# Mutating a minibinder against a MoaF-like domain-containing protein

The target is a MoaF-like domain-containing protein from Bacteroidota.

Target sequence: MKRMKKIGTLLILSGLFASCGNNQQQEKCTTTETADAKDYALIGKKGISTFPDMKAEISYASDSTMHWKTTNSKGEITEGDEKFSYEKLTDHLHFLNWVEENGYVISVVINTKDKKVNAFVTYADEKARGKRGSIAREGKFEFIK

Starting binder: GPSLMAVAMSLLRRKMVESGVRPFISKDGKSNPPQRRFVDRALEVLQEELAKAKDPEERKDLQELIKIFKAVQKNPKAGKYLRKLMYGQ

Folding the sequences together gives this model.
């Protein structure tokens, strides 16, 4: 993106080279990208996703298994284990999908850098297009210890 | 028609997503804490929807589903039936 700035060679060498800081920015950007790869990795960590009416604490034990625990605004807790499919779209965008025994189909994108989560839940619904009802929800995401 | 309770079940499934309480019936239909939470919340949702419903067929479907959920509170056989109804098996 702001790569360059390779501004006029002569003057740029003298240091009006400014994006991301005076380019040491190149080193920082490289370091930041490496840090992003580790700091924003999801697998092997725990996170909490907060939606308006509930929160979900999830341990992403492997790239295909998780333990989830939800608590709603009335203090009701449910939890379970699920297998999911996982695809890392970028260093900070994570795409998870699974089908639950109760018939819910769930798709989730977690942005671990911007701390956002989007969930799309579908279920059997005879009146809906394709006989699947759906609800889209957006929440906040944080890593936890 | 052939989906006597299918519409009421679809409504319940949607409302349970909104409620944050995950649908759960044990495999043998016997009550346990997650099943009780689901059944109690589902009954609240269904009764609330029945109070709002005006269409006679919708009301009939909701009343029938309420009867099933009430039976599950005391009867593991009703629990196994509800599990098959909800989970498709």
């Amino acid at each position: 993106m702001k790569r360059m700035k390779k501004i006029g060679t002569l003057l740029i060498l003298s240091g009006l080279f400014a994006s991301c800081g005076n380019n040491q920015q190149q080193e920082k950007c490289t370091t930041t990208e490496t840090a992003d790869a580790k700091d924003y990795a999801l697998i092997g960590k725990k996170g909490i996703s907060t939606f308006p009416d509930m929160k979900a604490e999830i341990s992403y034990a492997s790239d295909s298994t998780m333990h989830w625990k939800t608590t709603n605004s009335k203090g009701e807790i449910t939890e379970g284990d699920e297998k999911f499919s996982y695809e890392k779209l970028t260093d900070h965008l994570h795409f998870l999908n699974w089908v639950e025994e109760n018939g819910y189909v769930i798709s989730v994108v977690i942005n671990t850098k911007d701390k956002k989560v989007n969930a799309f839940v579908t279920y059997a619904d005879e009146k809906a297009r394709g006989k699947r009802g759906s609800i889209a929800r957006e929440g906040k995401f944080e890593f936890i210890k | 028609g052939p989906s006597l309770m299918a519409v009421a079940m679809s409504l319940l499934r949607r409302k349970m997503v909104e409620s944050g309480v995950r649908p759960f019936i044990s495999k043998d239909g016997k009550s346990n804490p997650p099943q009780r939470r689901f059944v109690d919340r589902a009954l609240e949702v269904l009764q609330e929807e029945l109070a709002k419903a005006k269409d006679p067929e919708e009301r009939k479907d909701l009343q029938e589903l309420i009867k099933i959920f009430k039976a599950v509170q005391k009867n593991p056989k009703a629990g196994k039936y509800l599990r098959k109804l909800m989970y498709g098996q």

All structures and binding outcomes here are computed predictions, and none has been measured in an experiment.

## Step 1: Y87A

The binder's Tyr87, in helix 4, rests against the target's Glu101 and Asn102. Y87A cuts its side chain back to a methyl group.

Predicted affinity falls sharply relative to the starting design, which remains the parent. The variant cannot be placed reliably on the target, suggesting that the ring helps seat helix 4 against this target loop.

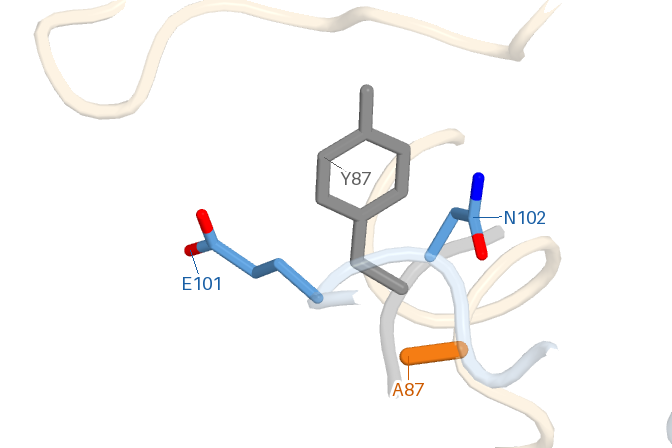
Y87A beside target Glu101 and Asn102, with the old side chain in gray, the new one in orange and target residues in blue. These views use one predicted model apiece and draw its polar contacts as dashes; the text goes by what most predictions agree on, which may be fewer bonds.

## Step 2: A6Q and R37I

Ala6, in binder helix 1, touches the target's Glu126, while Arg37, in helix 2, hydrogen-bonds to the backbone of target Ile77. They become glutamine and isoleucine.

The pair is predicted to bind much more tightly and becomes the new parent. Gln6 still meets Glu126, Ile37 lies against target Glu76 and Thr78, and binder Val21 gains contact with target Asn72. A compact, branched side chain may fit this strand surface better than a flexible arginine, but neither mutation can be credited alone.

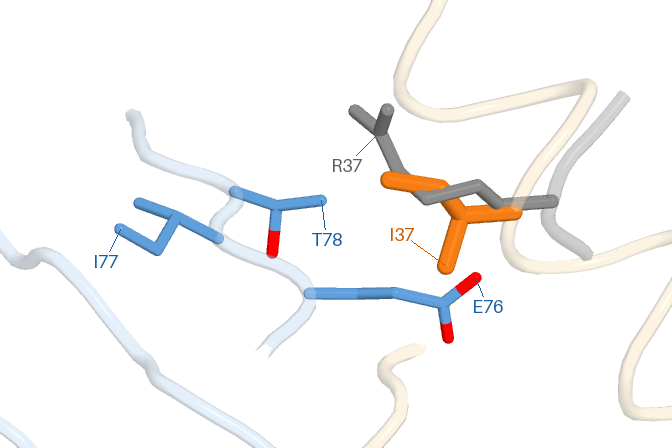
R37I with target Glu76, Ile77 and Thr78.

## Step 3: R13E and R22Y

Arg13, in binder helix 1, leans on target Tyr123 and hydrogen-bonds to the target's Ala124 backbone, while its own backbone bonds to target Tyr104. The binder's loop residue Arg22 lies against target Trp68 and forms a salt bridge with Glu100. Glutamate replaces the first arginine and tyrosine the second.

This variant underperforms badly in silico and yields no dependable pose. Shifting the binder's charge in the negative direction probably suits this acidic site poorly, though the two effects cannot be separated.

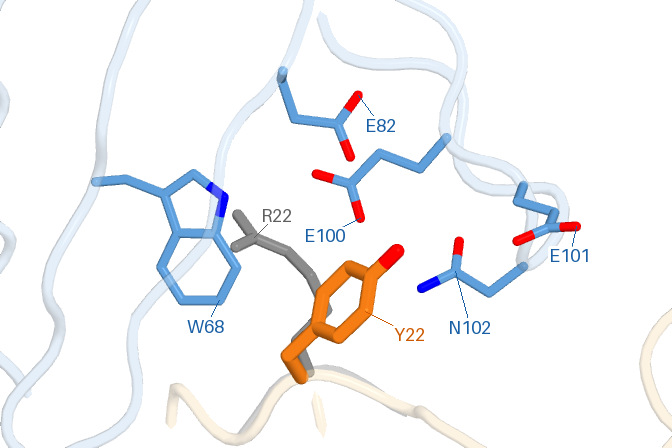
R22Y overlaid on the parent's pose, near target Trp68, Glu100 and Asn102.

## Step 4: Q6E

The binder's Gln6 touches target Glu126. Q6E keeps nearly the same shape and adds a negative charge.

Predicted affinity is essentially unchanged, and the parent keeps glutamine. Glu6 sits near the like charge of Glu126 at no evident cost, perhaps because this contact contributes little.

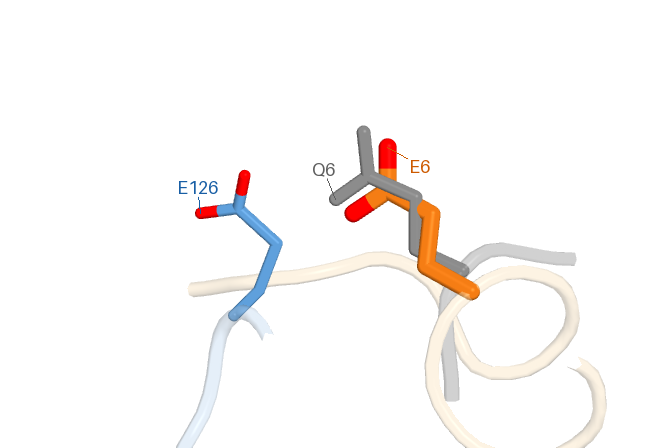
Q6E next to target Glu126.

## Step 5: R13V

R13V puts a short, branched side chain in place of binder Arg13, which engages target Tyr104, Tyr123 and Ala124.

The variant is predicted to bind far more weakly. Val13 still touches Tyr123, but the position's hydrogen bonds disappear, as does the bond from the binder's Val17 backbone to target Arg137. A new salt bridge between binder Lys27 and target Glu101 does not compensate. Arginine's reach and polar tip probably help hold helix 1 in place.

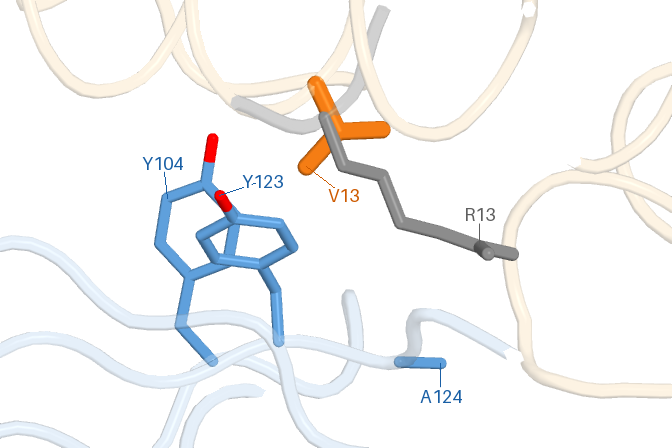
R13V among target Tyr104, Tyr123 and Ala124.

## Step 6: S10T

Ser10, in binder helix 1, hydrogen-bonds to the backbone of target Ala124 and touches Asp125. Threonine keeps the hydroxyl and adds a methyl group.

Predicted affinity decreases, so serine stays. Thr10 preserves these interactions and also reaches target Tyr123, so the contacts do not explain the loss. One possibility is that a beta-branched residue sits less comfortably in the helix.

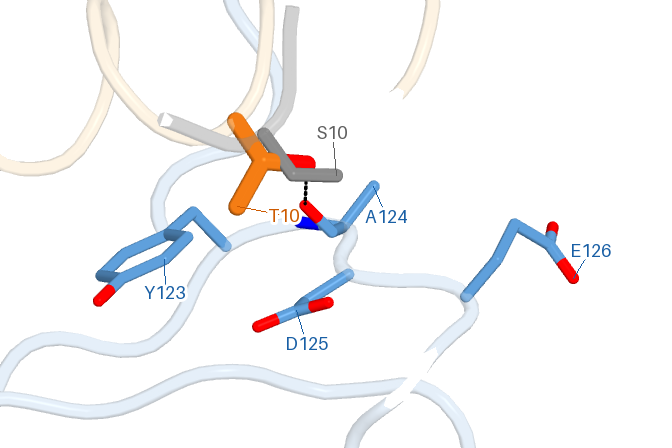
S10T alongside target Tyr123, Ala124, Asp125 and Glu126.

## Step 7: R22M and Y87L

Methionine replaces binder Arg22, the partner of target Trp68 and Glu100. Leucine replaces binder Tyr87, which rests on target Glu101 and Asn102.

A large drop in predicted affinity follows. Leu87 maintains its position's contacts, but Met22 only grazes target Glu100 and Tyr104, and binder Val17 loses its backbone bond to target Arg137. The missing salt bridge is a plausible cause, although the leucine may also contribute.

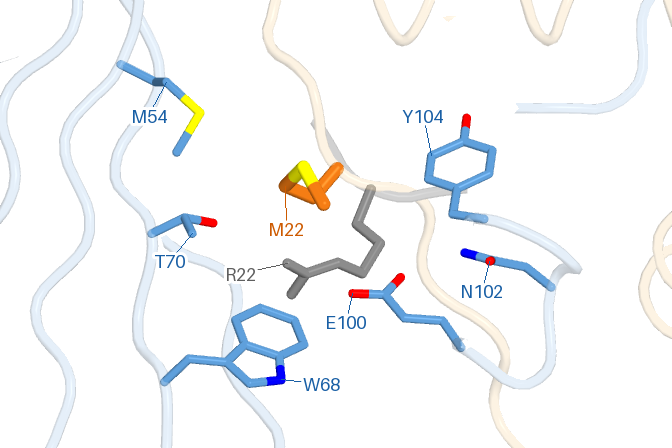
R22M with target residues including Trp68, Glu100 and Tyr104.

## Step 8: S10A and E44M

S10A removes the binder hydroxyl that bonds to target Ala124. E44M, in helix 2, removes the carboxylate that pairs with target Lys74.

Together they are predicted to bind much worse, and no reliable complex emerges. Each mutation leaves a polar target group without its partner, so either or both could be responsible.

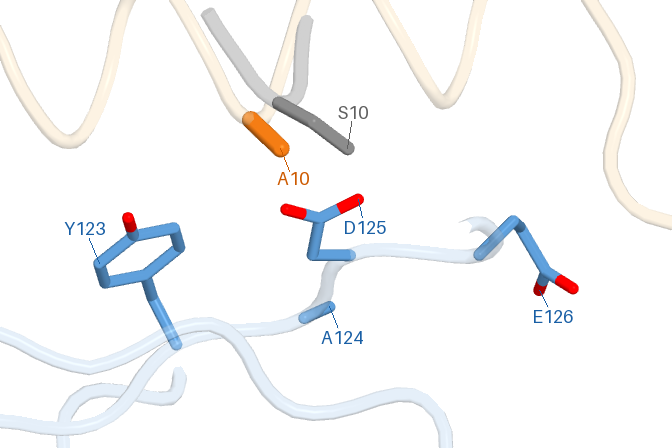
S10A overlaid on the parent's pose, beside target Tyr123 through Glu126.

## Step 9: R22E

This mutation reverses the charge of binder Arg22, which contacts target Trp68 and pairs with Glu100.

Predicted affinity falls steeply, and the binder's placement becomes uncertain. Glutamate would probably repel Glu100 and cover less of the tryptophan ring. With no second mutation involved, this step shows that position 22 matters by itself in the predictions.

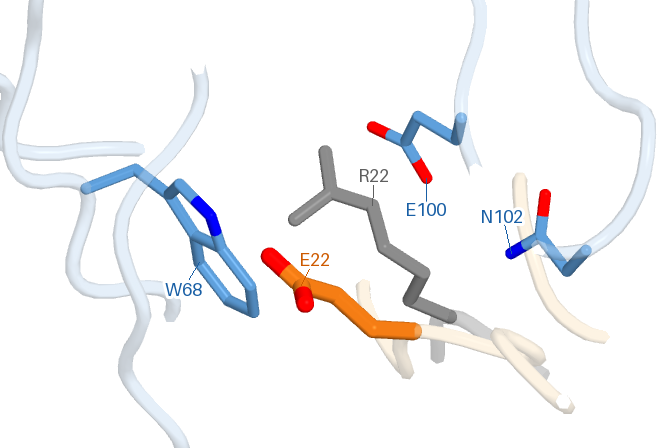
R22E overlaid on the parent's pose, with target Trp68, Glu100 and Asn102.

## Step 10: M86Q

Met86, in binder helix 4, makes only glancing contact with target Asn102. Glutamine is similar in length but polar.

The variant underperforms the parent by a wide margin in silico. Gln86 has no consistent target partner, and the interface shifts. Binder Arg22, Phe24 and Asn32 pick up contacts with target Tyr104, Asn102 and Trp68, respectively, while helix 1 loses contacts with the target loop from Asp125 to Lys127. Methionine may support the binder's own fold, and through it the binding surface.

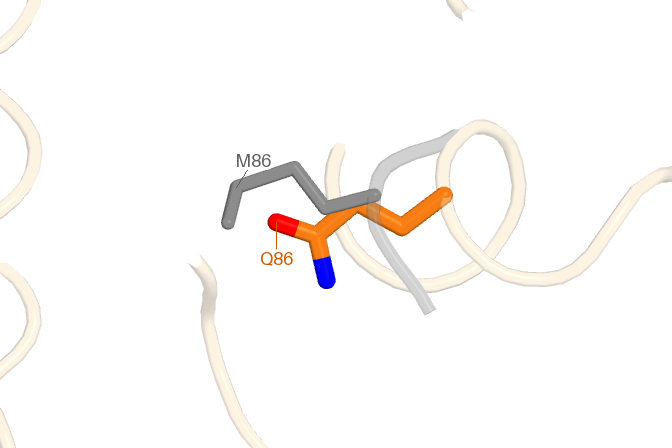
M86Q, with the parent binder overlaid on the variant's pose.

## Step 11: R22P and I37K

Proline replaces binder Arg22 opposite target Trp68 and Glu100, and lysine replaces binder Ile37 opposite target Glu76 and Thr78.

Predicted affinity decreases greatly, leaving no trustworthy pose to inspect. Losing Arg22 could be enough, given step 9, but proline also constrains the loop, and lysine may fit the target strand less well.

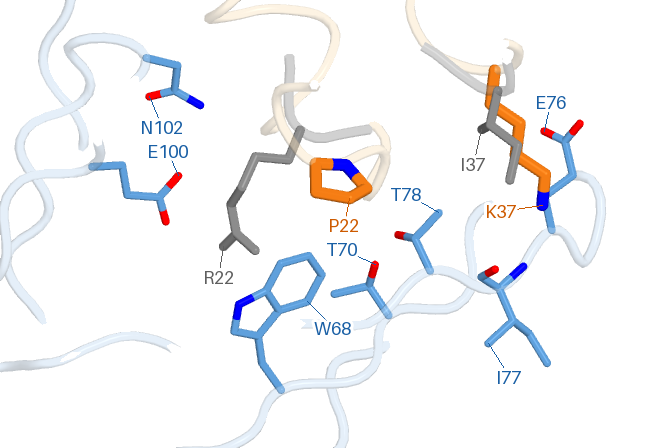
R22P and I37K overlaid on the parent's pose, near target Trp68, Glu76, Thr78 and Glu100.

## Step 12: V21T

The binder's loop residue Val21 sits against target Asn72. V21T swaps one methyl group for a hydroxyl while keeping the branched shape.

Predicted affinity rises, and this variant becomes the parent. Thr21 hydrogen-bonds to Asn72, binder Ser19 gains a backbone-to-backbone bond with target Ser73, and binder Arg13 settles against target Tyr104. Offering the asparagine's amide a polar partner probably steadies this part of the interface.

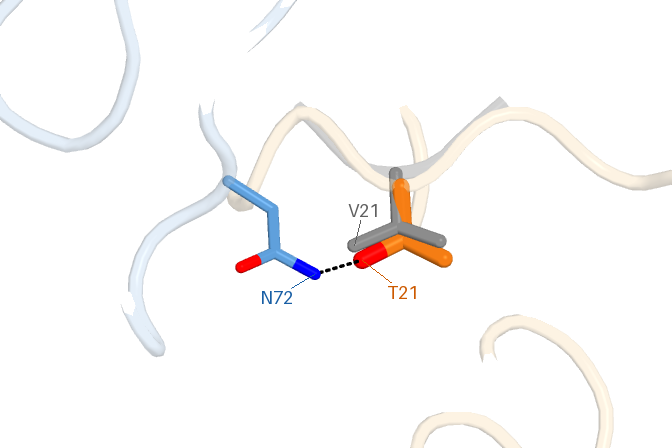
V21T beside target Asn72.

## Step 13: T21S and P23V

In the same binder loop, Thr21 bonds to target Asn72, while Pro23 touches target Tyr104 and bonds through its backbone to target Asn102. They become serine and valine.

The double mutant is predicted to bind much more weakly. Ser21 keeps the Asn72 bond, but Val23 makes no lasting contact. Binder Gly20 and Phe24 gain interactions, whereas Arg13, Ser19 and Ile37 lose some. Proline's rigidity may organize the loop, though a cost from serine cannot be excluded.

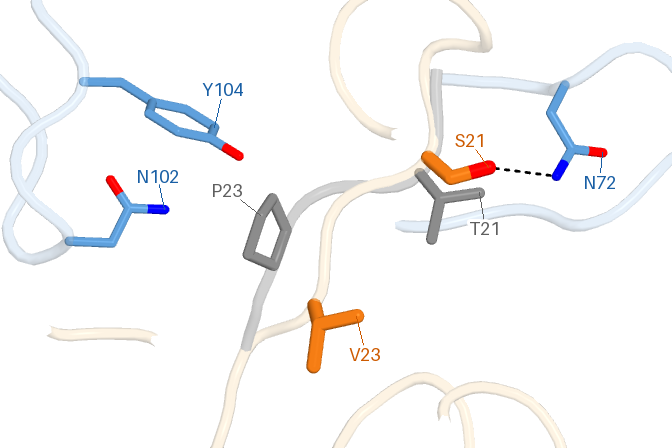
P23V and T21S with target Asn72, Asn102 and Tyr104.

## Step 14: E44D and R83V

Binder Glu44 forms a salt bridge with target Lys74, and binder Arg83, in helix 4, forms one with target Glu101. Aspartate shortens the first side chain, and valine removes the charge of the second.

Predicted affinity falls markedly. Asp44 scarcely reaches Lys74, and Val83 finds no stable partner. The binder's backbone gains a bond from Gly20 to target Thr70 but loses the one from Pro23 to target Asn102. The broken salt bridges are the likely cause, in unknown shares.

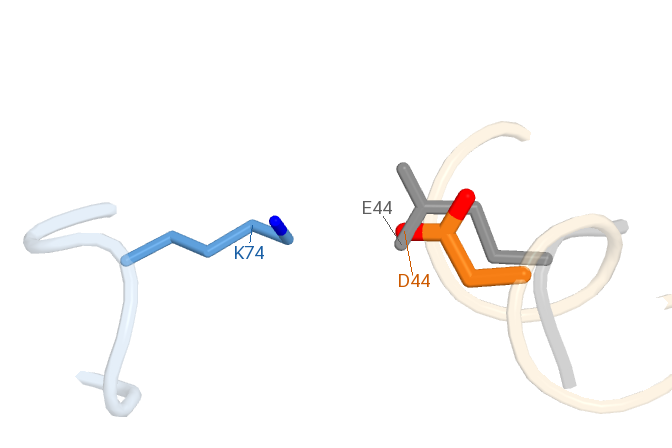
E44D near target Lys74.

## Step 15: V17A

Val17, in binder helix 1, nestles among target Tyr104, Val121 and Ile135, and its backbone bonds to target Arg137. V17A makes it smaller.

The variant performs about like the parent in silico and is not carried forward. Ala17 touches only Tyr104, to which its backbone now bonds, and binder Arg13 loses its packing with Tyr104 and its bond to target Ala124. The new bond and alanine's preference for helices may offset these losses.

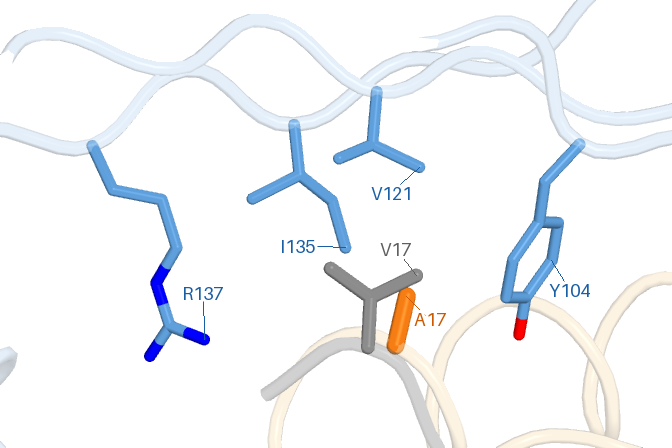
V17A among target Tyr104, Val121, Ile135 and Arg137.

## Step 16: Y87L

Leucine again replaces binder Tyr87 against target Glu101 and Asn102, this time as the only mutation.

Binding is predicted to be far worse. Leu87 merely brushes Glu101, and binder Pro23 loses its backbone bond to Asn102. Since both alanine and leucine fare poorly, the position seems to need tyrosine's broad ring, its hydroxyl or both.

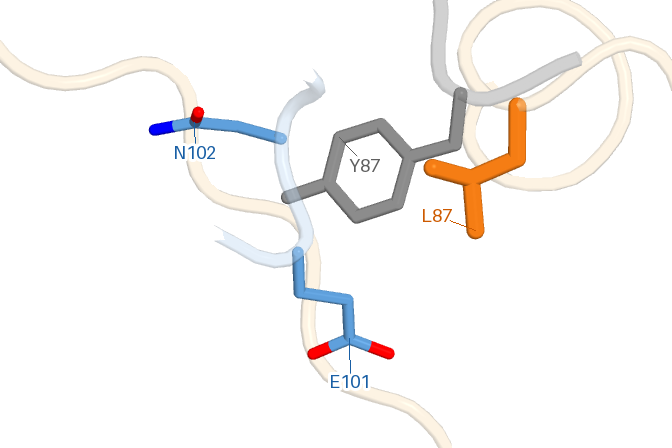
Y87L beside target Glu101 and Asn102.

## Step 17: R41L

Arg41, in binder helix 2, lies along target Lys74 and Glu76 and forms a salt bridge with the latter. Leucine is shorter and uncharged.

The mutation causes a large decrease in predicted affinity. Leu41 makes no persistent contact, and binder Ser19, Thr21 and Pro23 lose their hydrogen bonds to the target, although Gly20 gains one to target Thr70. The salt bridge may help align the neighboring binder loop as well as helix 2.

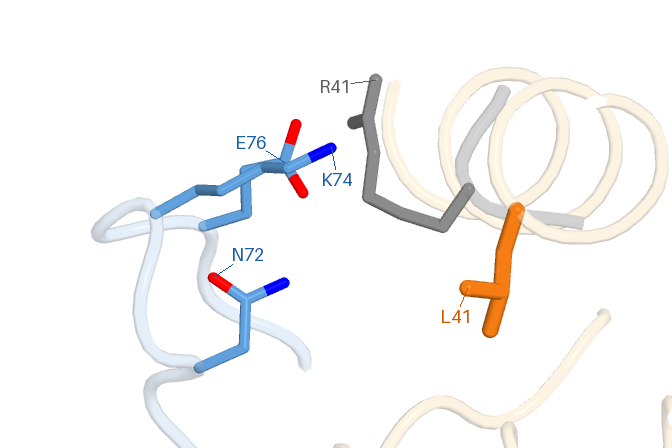
R41L with target Asn72, Lys74 and Glu76.

## Step 18: V7Y and I37L

Val7, in binder helix 1, touches target Lys127, and binder Ile37 rests on target Glu76 and Thr78. The first grows into tyrosine, and the second becomes its isomer leucine.

This pair underperforms the parent in silico. Leu37 keeps the same partners, but Tyr7 does not settle on the target, and binder Ser10 and Ser19 lose their bonds to target Ala124 and Ser73. The bulky ring may fit poorly, though altered branching at position 37 could matter too.

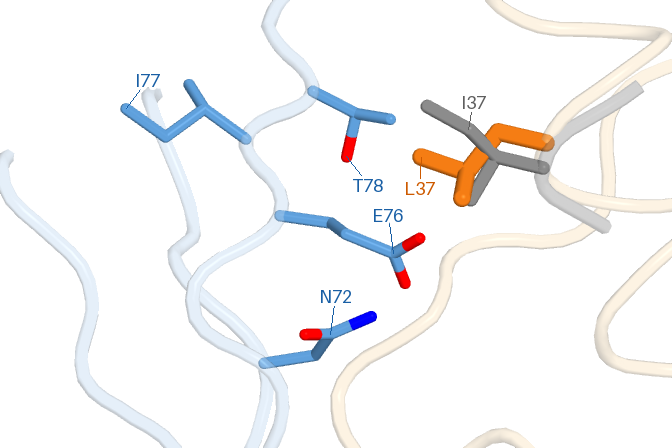
I37L with target Asn72, Glu76, Ile77 and Thr78.

## Step 19: S19Q

Ser19, near the end of binder helix 1, shares a backbone-to-backbone hydrogen bond with target Ser73. S19Q lengthens the side chain.

Predicted affinity falls a long way. The backbone bond survives, but binder Val7, Arg13 and Arg14 lose interactions with target Lys127, Ala124 and Tyr123, respectively, while binder Phe24 and Asn32 gain contacts elsewhere. The larger residue may nudge helix 1 out of position.

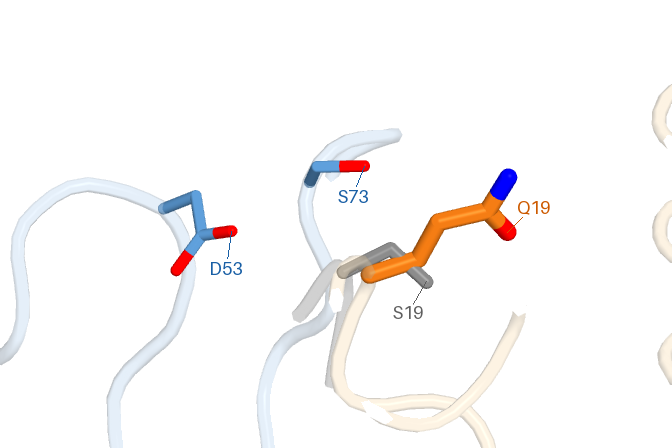
S19Q near target Asp53 and Ser73.

## The final design

The best design is the parent from step 12, carrying A6Q, V21T and R37I. It is predicted to bind far more tightly than the starting binder, and its interface is modelled with confidence.

Final binder: GPSLMQVAMSLLRRKMVESGTRPFISKDGKSNPPQRIFVDRALEVLQEELAKAKDPEERKDLQELIKIFKAVQKNPKAGKYLRKLMYGQ

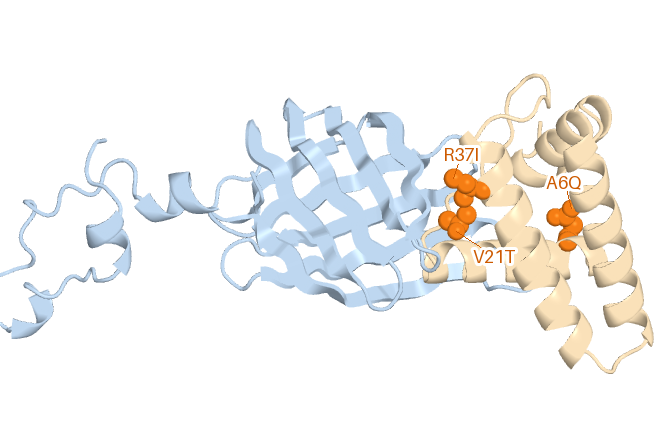
The final complex, with the target in pale blue, the binder in pale orange and side chains that differ from the start as orange spheres.

## What this target wants from a binder

The predictions favor long, charged side chains facing opposite charges on the target. The clearest cases are binder Arg22 against target Glu100 and Trp68, and binder Arg41 against target Glu76. Binder Glu44 and Arg83 pair with target Lys74 and Glu101, although they are changed only in double mutants.

Along binder helix 1, the predictions favor Arg13 reaching across target Tyr123 to the Ala124 backbone, with small serines at positions 10 and 19. In the binder loop, they favor threonine's hydroxyl at 21 for target Asn72, and probably proline at 23. Helix 4 does best with Tyr87 against target Glu101 and Asn102, and with nonpolar Met86 beside it. Binder Ile37 appears to suit the strand at target Glu76 and Thr78, though its benefit is never separated from that of Gln6.

Binder positions 6 and 17 tolerate the substitutions tried. Elsewhere, the predictions argue against removing the arginines at 13, 22 and 41, shrinking Tyr87, enlarging the serines, or assuming that a residue such as Met86 is free to change because it has little contact with the target.